Mutants of an antibody Fv against a YCII-related protein

A phenylalanine on a helical face of the target stood out in the starting model, where hydrophobic side chains of the antibody's CDR-H2 gathered around it. The target was a YCII-related domain-containing protein from Alphaproteobacteria. Nothing was assayed: all structures and effects on binding were computed predictions.

Target sequence: MLFAIARRDKPGMAEKRVELLGAHAEYQKGFMDRITFGGGLVADGTDVENFVYGPDGIREVTGNILILDVPNRADAEAFHANDPYTLGGIFELAIIEPFLQRVPPITSE

Starting Fv: VH: QVQLVQSGAEVKKPGASVKVSCKGSGYTFTSGPVHWVRQAPGQRLEWIGEIVLVFLTTKYNQKFKGRVTLTVDISASTAYMELSSLRSEDTAVYYCARPGGDLTFLDIIWGQGTLVTVSS VL: DVVMTQSPLSLPVTPGEPASISCRSSQSLLSFIVFNFLNWYLQKPGQSPQLLIYGASTRASGVPDRFSGSGSGTDFTLKISRVEAEDVGVYYCMQSLYIPDTFGQGTKVEIK

Structure prediction before any mutation:
């Protein structure tokens, strides 16, 4: 079952994101087979075509969106709650809702 | 202070099983994976598998063909690795490792190692 | 399995000299979140491995700034700007993007 997870940072979290990037990356890696889509939120005018995530690029990210495939809401909430970014207090807002994917169509494979 | 403390050395005969424990302290044991890695004498490090504590999902190196089982007792902050059908080639130091800190930065914390000797 | 290839495998150095160790991956280690899942470890004689660098270029907590990592994708380098006696041991690169996680052969750094 797909869940949309959308998160927005508190103001001033750029250095905290850099500090927690590795822990977050290791955490999220364990769920790569469950994440069907995801990305970081950036300001208007960001050069996304040449974006480099490294310490400088991560400072420009102020939230994220991902689509998670888990059995139920409790699992989606646990995924979010145990994220090192969540534990580190980065987010001011988190939306977790069932997701009805229409574009692109879900493949049967 | 964040630590992983492993159980003591073991001597086993071929065909037996061994269960190594890895007790964490100084942080919440519920975030990040616990990895298991071994090193045979004079050999490079070899990844055995991981248990992702959210949902208790396990991933294994296929080299071990179902001989390995990873479990966790969250209330005791202890991860376990059980390796069955032991062979002499399984003689190695076995390590647990995990991302350190419960609210801090990525460090990888390693246990002190557990020597498992398999001899006839 | 992703093959990790280190060079050199043996690196005798004079104290105060720079040292450089290369690591090549048979597949790109750059993830979908644009993070390189490449770590460098030092295993000192008789000790557990210790993390030096993660994400190809970020020093772990407490690691001296004489250690630096660079590279992306398939080619990575660990540099020690001035080797000290305490830096002896075996250095490993490790990838953790593809299962199974795999290590390089190791580079033994020793004082000559």
């Amino acid at each position: 079952m797909l869940f949309a997870i959308a998160r927005r940072d508190k103001p001033g979290m750029a250095e905290k994101r850099v500090e927690l990037l590795g822990a977050h990356a290791e955490y999220q890696k364990g769920f790569m087979d469950r994440i069907t889509f995801g990305g970081g939120l950036v300001a208007d005018g960001t050069d996304v075509e040449n974006f480099v995530y490294g310490p400088d690029g991560i400072r420009e990210v102020t939230g994220n969106i991902l689509i998670l495939d888990v059995p139920n809401r409790a699992d989606a909430e646990a995924f979010h709650a145990n994220d090192p970014y969540t534990l580190g207090g980065i987010f001011e807002l988190a939306i977790i809702e069932p997701f009805l994917q229409r574009v692109p169509p879900i493949t049967s494979e | 202070q964040v630590q992983l403390v492993q159980s003591g050395a073991e001597v086993k005969k071929p065909g037996a099983s061994v269960k190594v424990s890895c007790k964490g302290s100084g942080y919440t044991f519920t975030s990040g994976p616990v990895h298991w890695v071994r090193q045979a004498p004079g050999q490079r490090l070899e990844w055995i598998g991981e248990i992702v504590l959210v949902f208790l999902t396990t991933k294994y190196n296929q080299k071990f063909k179902g001989r390995v089982t990873l479990t966790v007792d969250i209330s005791a902050s202890t991860a376990y690795m059980e390796l069955s059908s032991l062979r002499s080639e399984d003689t190695a130091v076995y390590y647990c490792a995990r991302p350190g800190g419960d609210l801090t930065f990525l460090d990888i914390i390693w246990g002190q190692g557990t020597l498992v000797t398999v001899s006839s | 399995d992703v093959v990790m290839t280190q060079s050199p495998l043996s690196l005798p150095v004079t104290p105060g000299e720079p040292a450089s160790i290369s690591c090549r991956s048979s597949q790109s280690l750059l993830s979908f979140i644009v993070f390189n899942f490449l770590n460098w470890y030092l295993q000192k004689p008789g000790q557990s491995p210790q993390l030096l660098i993660y994400g190809a270029s970020t020093r772990a907590s407490g690691v001296p700034d004489r250690f630096s990592g660079s590279g992306s994708g398939t080619d990575f380098t660990l540099k020690i700007s001035r080797v000290e006696a305490e830096d002896v041991g075996v250095y490993y690169c490790m990838q953790s993007l593809y299962i199974p996680d795999t290590f390089g052969q190791g580079t033994k750094v020793e004082i000559k």

Numbering runs sequentially along each chain. Binder residues are marked VH or VL, and unmarked residues belong to the target. Each mutant was built on the current lead, initially the starting Fv.

1. VL Ile33Glu replaced a CDR-L1 residue that rested against Ala25. Against the current lead, the mutant was predicted to be equivalent, and it was not kept. The glutamate lay against Tyr53 instead. VL Phe32 took over Ala25, and VL Val34 reached Leu21 and Ile58 as VL Phe35 left Leu21, so neighbors may have compensated.

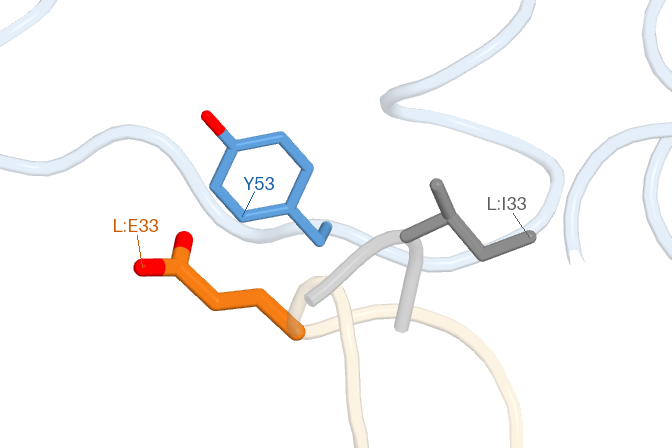
VL Ile33Glu near Tyr53, with the old binder laid onto the new pose, the old side chain gray, the new one orange and the target blue. In every panel, a dashed line is a polar contact in that particular model; the text goes by what most predictions agree on, which may be fewer bonds.

2. VH Phe105Tyr added a hydroxyl to a CDR-H3 ring that only grazed Glu19. For this binder, the mutation was modelled as binding-neutral, and the lead stood. The tyrosine found no steady contact, and there had probably been little to lose.

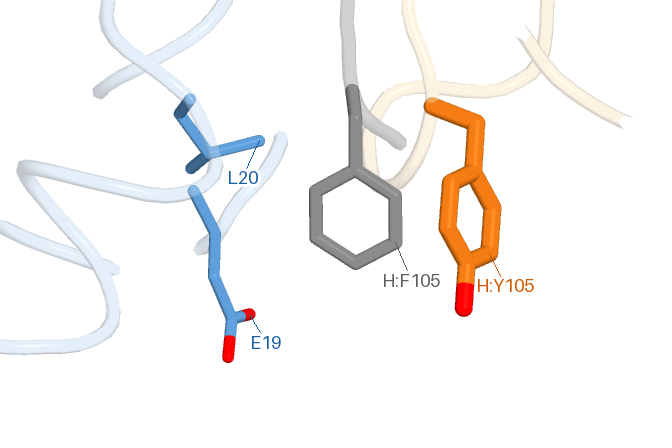
VH Phe105Tyr beside Glu19 and Leu20.

3. VL Ile33Leu moved the branch point of the side chain lying on Ala25. Its computed effect on binding was neutral, and isoleucine stayed. The leucine had no lasting contact, while VH Ser31 met Asn82 and VL Val34 met Ile58. Hydrophobic contact from VL position 33 appeared dispensable.

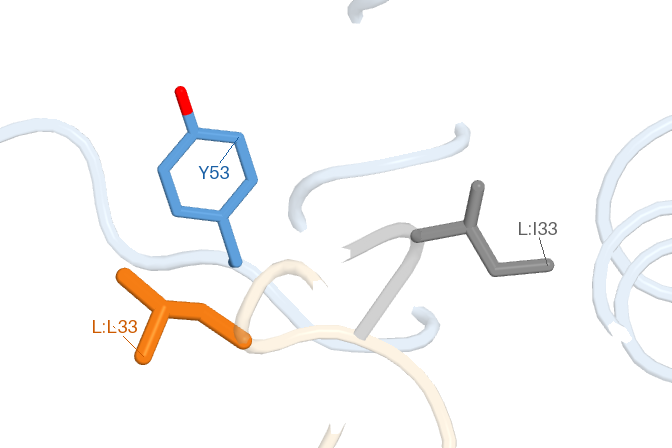
VL Ile33Leu near Tyr53, with the old binder superposed on the new pose.

4. VH Phe55Tyr altered the CDR-H2 ring seated among Phe31, Arg34, Val70 and Asp75. The prediction came out worse than for the current lead, and the mutant was dropped. It could not be placed reliably, so its contacts were unknown. Possibly the pocket had no room or polar partner for a hydroxyl.

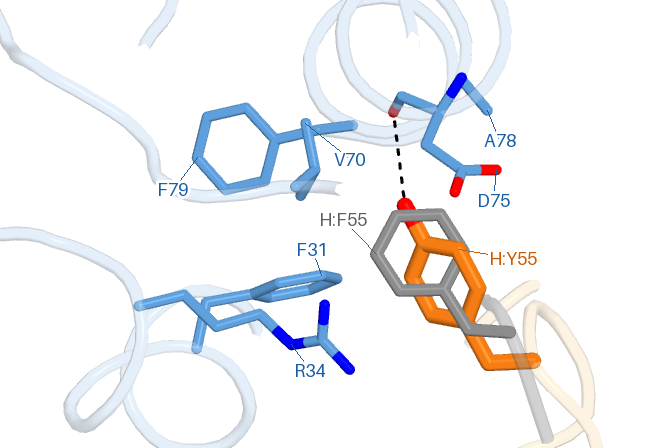
VH Phe55Tyr with Phe31, Arg34, Val70, Asp75, Ala78 and Phe79.

5. VH Thr57Asp put a negative charge on a CDR-H2 position that had just brushed Arg34. The mutation was predicted to help binding and entered the lead. The aspartate formed a salt bridge with Arg34, and VH Ser31 gained contact with Asn82. The ion pair presumably outweighed repulsion from nearby Asp33.

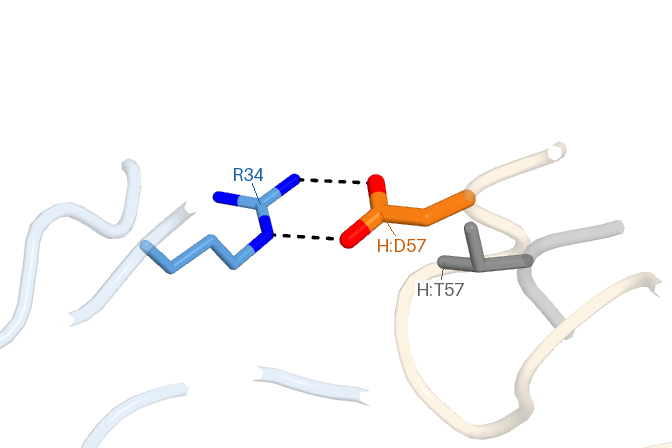
VH Thr57Asp beside Arg34.

6. VH Ser31Val made a CDR-H1 residue touching Asn82 hydrophobic. The modelled effect on binding was neutral, so serine remained. Valine kept Asn82 and added Tyr27 and Phe31, but VH Lys59 lost its hydrogen bond to the Gly30 backbone. Gain and loss may have cancelled.

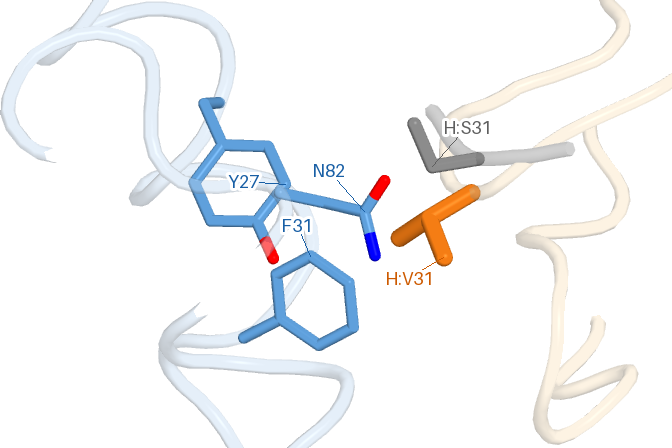
VH Ser31Val with Tyr27, Phe31 and Asn82.

7. VH Thr104Phe enlarged a CDR-H3 residue that lay against Glu19. The mutant was computed to be about level with the current lead and was set aside. The ring spread over Lys16, Glu19 and Leu20. Covering this partly charged surface probably offered little hydrophobic reward.

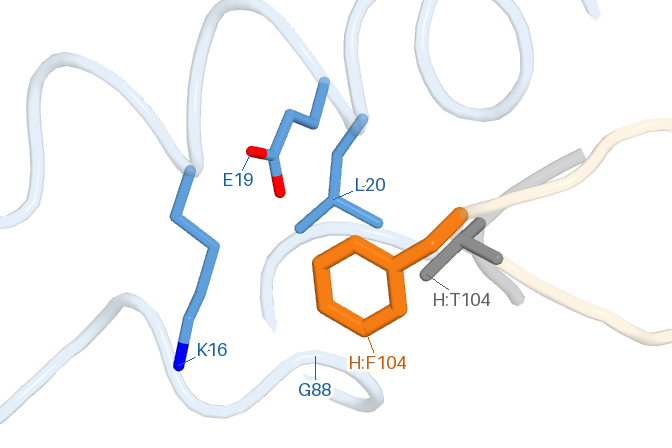
VH Thr104Phe with Lys16, Glu19, Leu20 and Gly88.

8. VL Phe35Trp enlarged the CDR-L1 ring lying along Leu21, Gly22 and Ala25. In the model, it helped binding, and the mutant became the lead. Tryptophan gave up Leu21, stayed on Gly22 and Ala25, and hydrogen-bonded to Glu26. Glycine and alanine leave a shallow surface on a helix, which likely suited a flat ring able to donate a hydrogen bond from its edge.

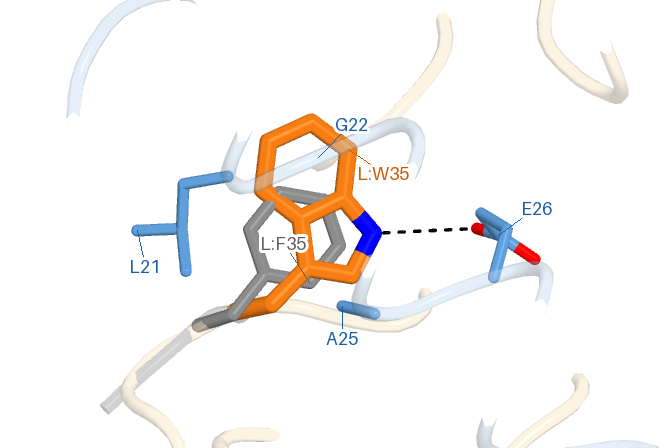
VL Phe35Trp with Leu21, Gly22, Ala25 and Glu26.

9. VL Trp35Arg exchanged that indole, on Gly22 and Ala25 and bonded to Glu26, for a flexible cation. The predicted effect on binding was detrimental, and tryptophan stayed. Arginine touched only Gly22 and made no salt bridge with Glu26. Although VH Val54 picked up Phe31 and Ala78, charge seemed a poor substitute for the ring.

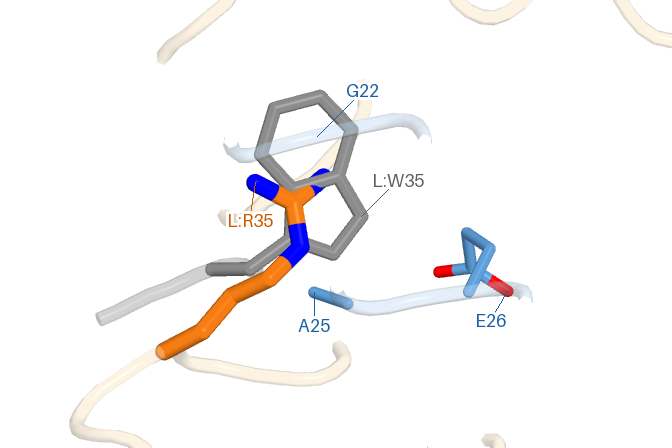
VL Trp35Arg with Gly22, Ala25 and Glu26.

10. VH Phe55Tyr/VL Ser96Asp changed both the ring among Phe31, Arg34, Val70 and Asp75 and a CDR-L3 serine hydrogen-bonded to Lys29. Relative to the current lead, the pair was predicted to be worse and was discarded. Tyrosine touched only Arg34 and Pro71, and VH Val52 and VH Lys59 lost Gly30, though VL Tyr54 gained Gly22. The aspartate kept the backbone hydrogen bond to Lys29, lost the side-chain one and sat near the like-charged Glu26. Tyrosine had been unfavorable alone, so the aspartate's share was unclear.

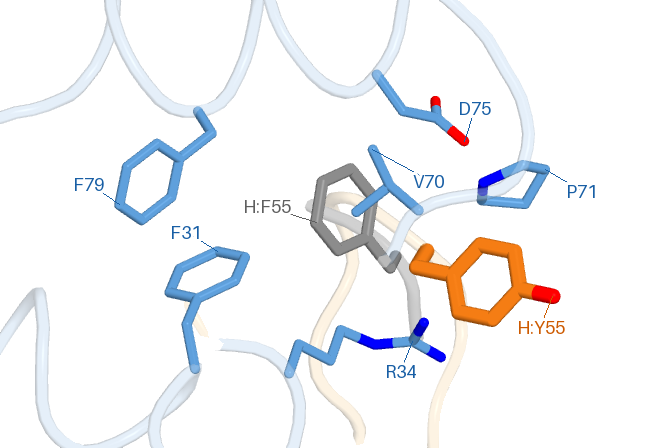
VH Phe55Tyr with Phe31, Arg34, Val70, Pro71, Asp75 and Phe79.

11. VH Phe55Lys placed an amine where the ring met Phe31, Arg34, Val70 and Asp75. For this Fv, it was computed to hinder binding, and phenylalanine was retained. Lysine formed a salt bridge with Asp75 but lost the other pocket contacts, while nearby VH residues released Gly30 and Asn82. An ion pair apparently could not replace the aromatic packing.

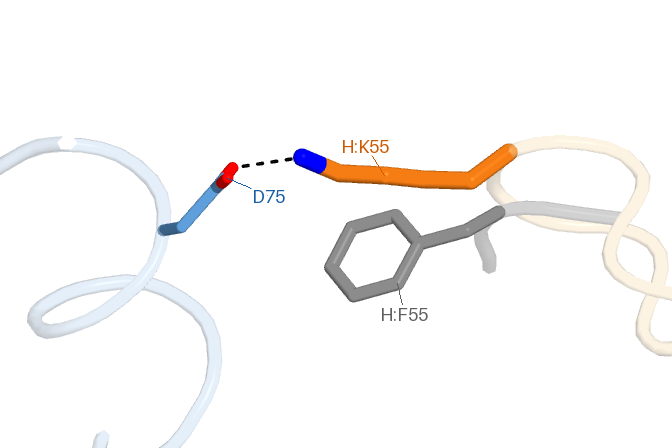
VH Phe55Lys near Asp75, with the old binder superposed on the new pose.

12. VL Val34Gly removed a CDR-L1 side chain that leaned on the target loop at Tyr53 and Gly54. Its modelled effect on binding was favorable, and glycine was carried forward. The position now only skimmed those residues, so contacts did not explain the gain. Less crowding or a freer backbone may have helped.

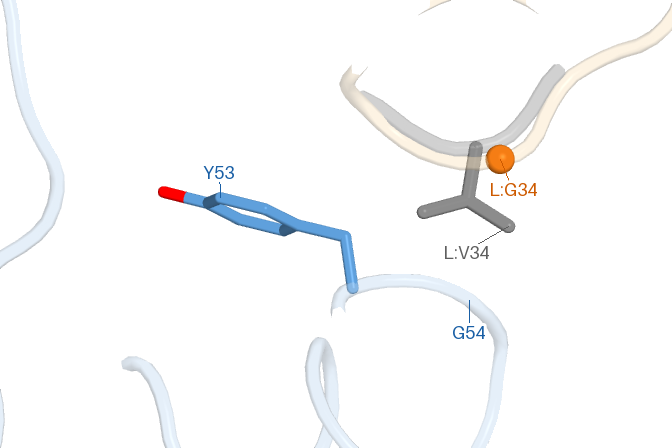
VL Val34Gly beside Tyr53 and Gly54.

13. VH Ser31Thr/Asp57Gly/Asp102Glu was combined with VL Phe37Met. In that order, the old residues touched Asn82, paired with Arg34, grazed Leu87, and covered Ala25, Glu26 and Lys29. The prediction was far worse than for the current lead, and nothing was kept. None of the new VH residues held a steady contact, whereas methionine retained the ring's partners. VL Trp35 gained Leu21 but lost its Glu26 hydrogen bond, and VL Asp101 paired with Lys29. Losing the Arg34 salt bridge plausibly contributed, but no mutation was isolated.

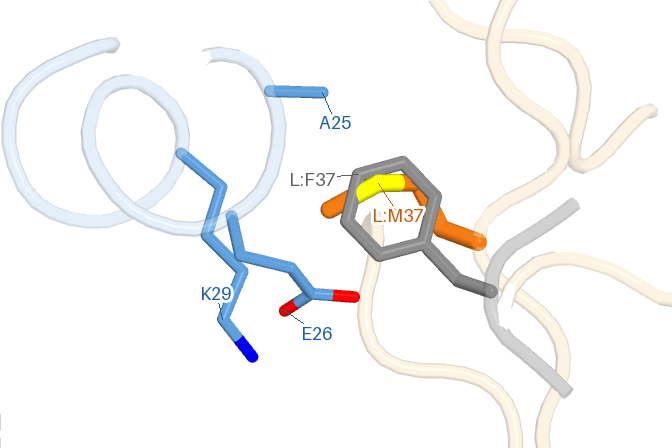
VL Phe37Met with Ala25, Glu26 and Lys29.

14. VH Leu53Tyr/Phe55Ser came with VL Phe37Gly/Leu97Phe. VH Leu53 had brushed Phe31 and VL Leu97 had brushed Lys29, while VH Phe55 filled the Phe31 pocket and VL Phe37 covered Ala25, Glu26 and Lys29. The set was predicted to hinder binding severely and was rejected. The Fv took a different pose, in which VL Phe97 met Met32 and the other new residues had no steady partner. Removing aromatic support from both chains was a likely cause, though the effects could not be separated.

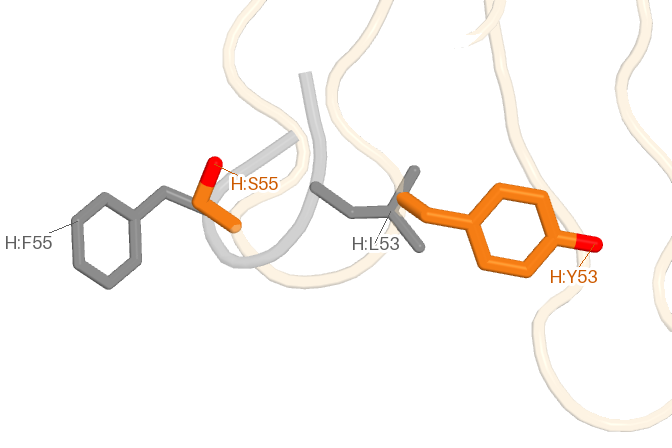
VH Leu53Tyr/Phe55Ser, with the old binder superposed on the new pose and no target residue near enough to draw.

15. VH Ser31Val/Val54Leu changed the serine on Asn82 and a CDR-H2 valine by then only loosely touching Phe31, Ala78 and Asn82. The computed effect on binding was favorable, and both joined the lead. VH Val31 stayed on Asn82, and VH Leu54 settled against Phe31 and Ala78. VH Ser31Val had been neutral in an earlier lead, which pointed to leucine's longer reach, although a joint effect remained possible.

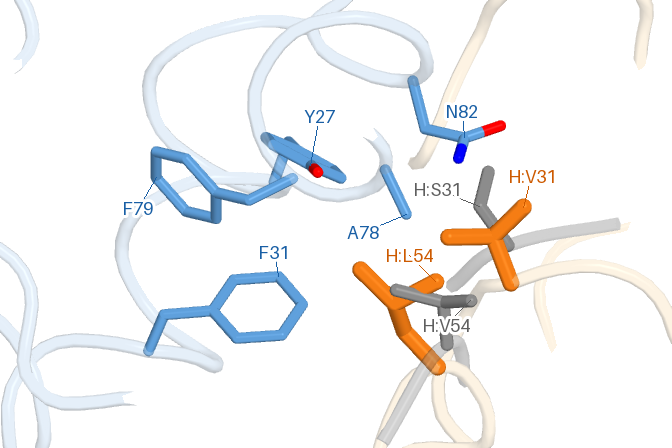
VH Ser31Val/Val54Leu with Tyr27, Phe31, Ala78, Phe79 and Asn82.

16. VH Phe105Lys/Leu106Trp was paired with VL Ile33Glu/Trp35Tyr. VH Phe105 had come to lie on Tyr27 and Pro84, VH Leu106 on Gly22, Ala23 and Glu26, and VL Ile33 on Leu21 and Ala25. VL Trp35 covered Gly22 and Ala25 and bonded to Glu26. The mutant was predicted to be better than the current lead and replaced it. VH Lys105 only grazed Ala23, but VH Trp106 covered Ala23, Glu26 and Tyr27. VL Glu33 hydrogen-bonded to Gln28, and VL Tyr35 lay along Leu21, Gly22, Ala25 and Glu26, preserving the hydrogen bond. VH Thr104 gained Leu20 and Leu87, while VH Lys59 lost its Gly30 bond. Broader helix coverage may have helped, but the credit belonged to the set.

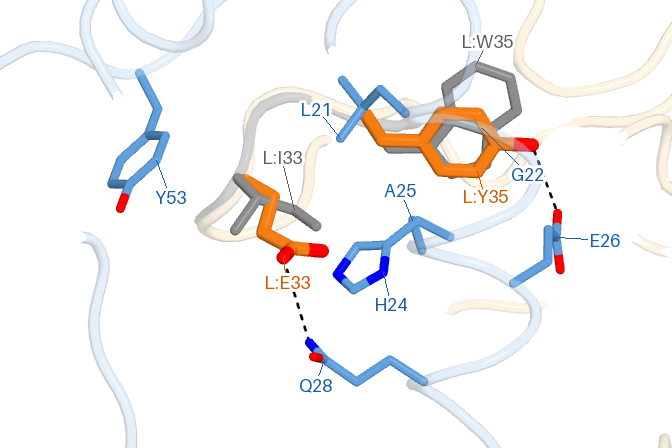
VL Ile33Glu/Trp35Tyr with Leu21, Gly22, His24, Ala25, Glu26, Gln28 and Tyr53.

17. VH Glu50Trp/Leu53Met changed CDR-H2 residues in marginal contact with Lys29 and Phe31, respectively. The pair was modelled as binding-neutral and was not adopted. Tryptophan lay against Lys29 and Gly30, methionine still hardly reached Phe31, and VL Asp101 formed a salt bridge with Lys29. The contacts did not show why these additions brought no gain.

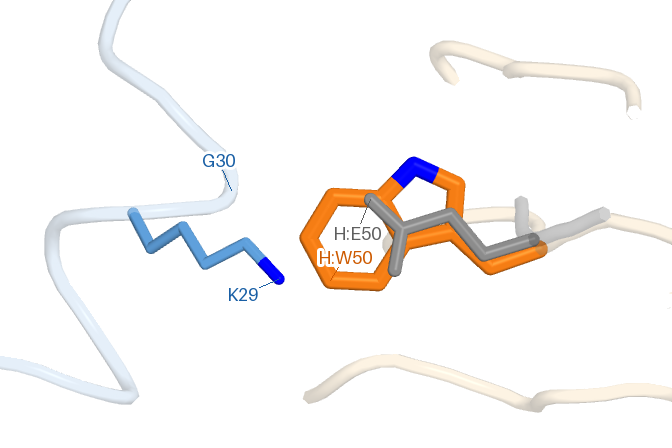
VH Glu50Trp beside Lys29 and Gly30.

The best design was mutant 16, predicted to bind far better than the starting Fv, with a confidently modelled interface. It carried VH Ser31Val/Val54Leu/Thr57Asp/Phe105Lys/Leu106Trp and VL Ile33Glu/Val34Gly/Phe35Tyr.

Final Fv: VH: QVQLVQSGAEVKKPGASVKVSCKGSGYTFTVGPVHWVRQAPGQRLEWIGEIVLLFLDTKYNQKFKGRVTLTVDISASTAYMELSSLRSEDTAVYYCARPGGDLTKWDIIWGQGTLVTVSS VL: DVVMTQSPLSLPVTPGEPASISCRSSQSLLSFEGYNFLNWYLQKPGQSPQLLIYGASTRASGVPDRFSGSGSGTDFTLKISRVEAEDVGVYYCMQSLYIPDTFGQGTKVEIK

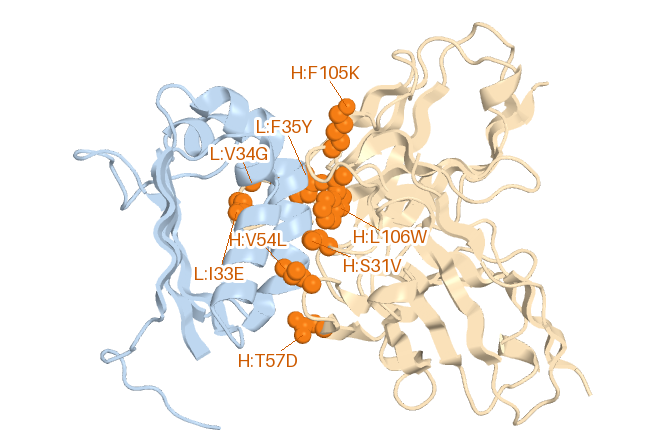
The final complex, with the target pale blue, the binder pale orange and side chains that differ from the start as orange spheres.

Around Phe31, the predictions favored a hydrophobic CDR-H2: phenylalanine at VH 55, supported by VH Val52 and VH Leu54. Complementary charges bordered this patch, with aspartate at VH 57 pairing with Arg34 and, in the final model, VH Lys59 pairing with Asp33.

Along the helical stretch from Leu21 to Lys29, they favored an aromatic hydrogen-bond donor at VL 35, lying over Gly22 and Ala25 and reaching Glu26, with glycine beside it at VL 34. VL Phe37, VH Trp106 and the backbone of VL Ser96 also held this stretch, though none was tested alone.

The models argued against tyrosine or lysine at VH 55, arginine at VL 35, and combinations that stripped out the aromatic contacts or the Arg34 salt bridge. Extra bulk at VH 50 or VH 104 added contact without improving predicted binding.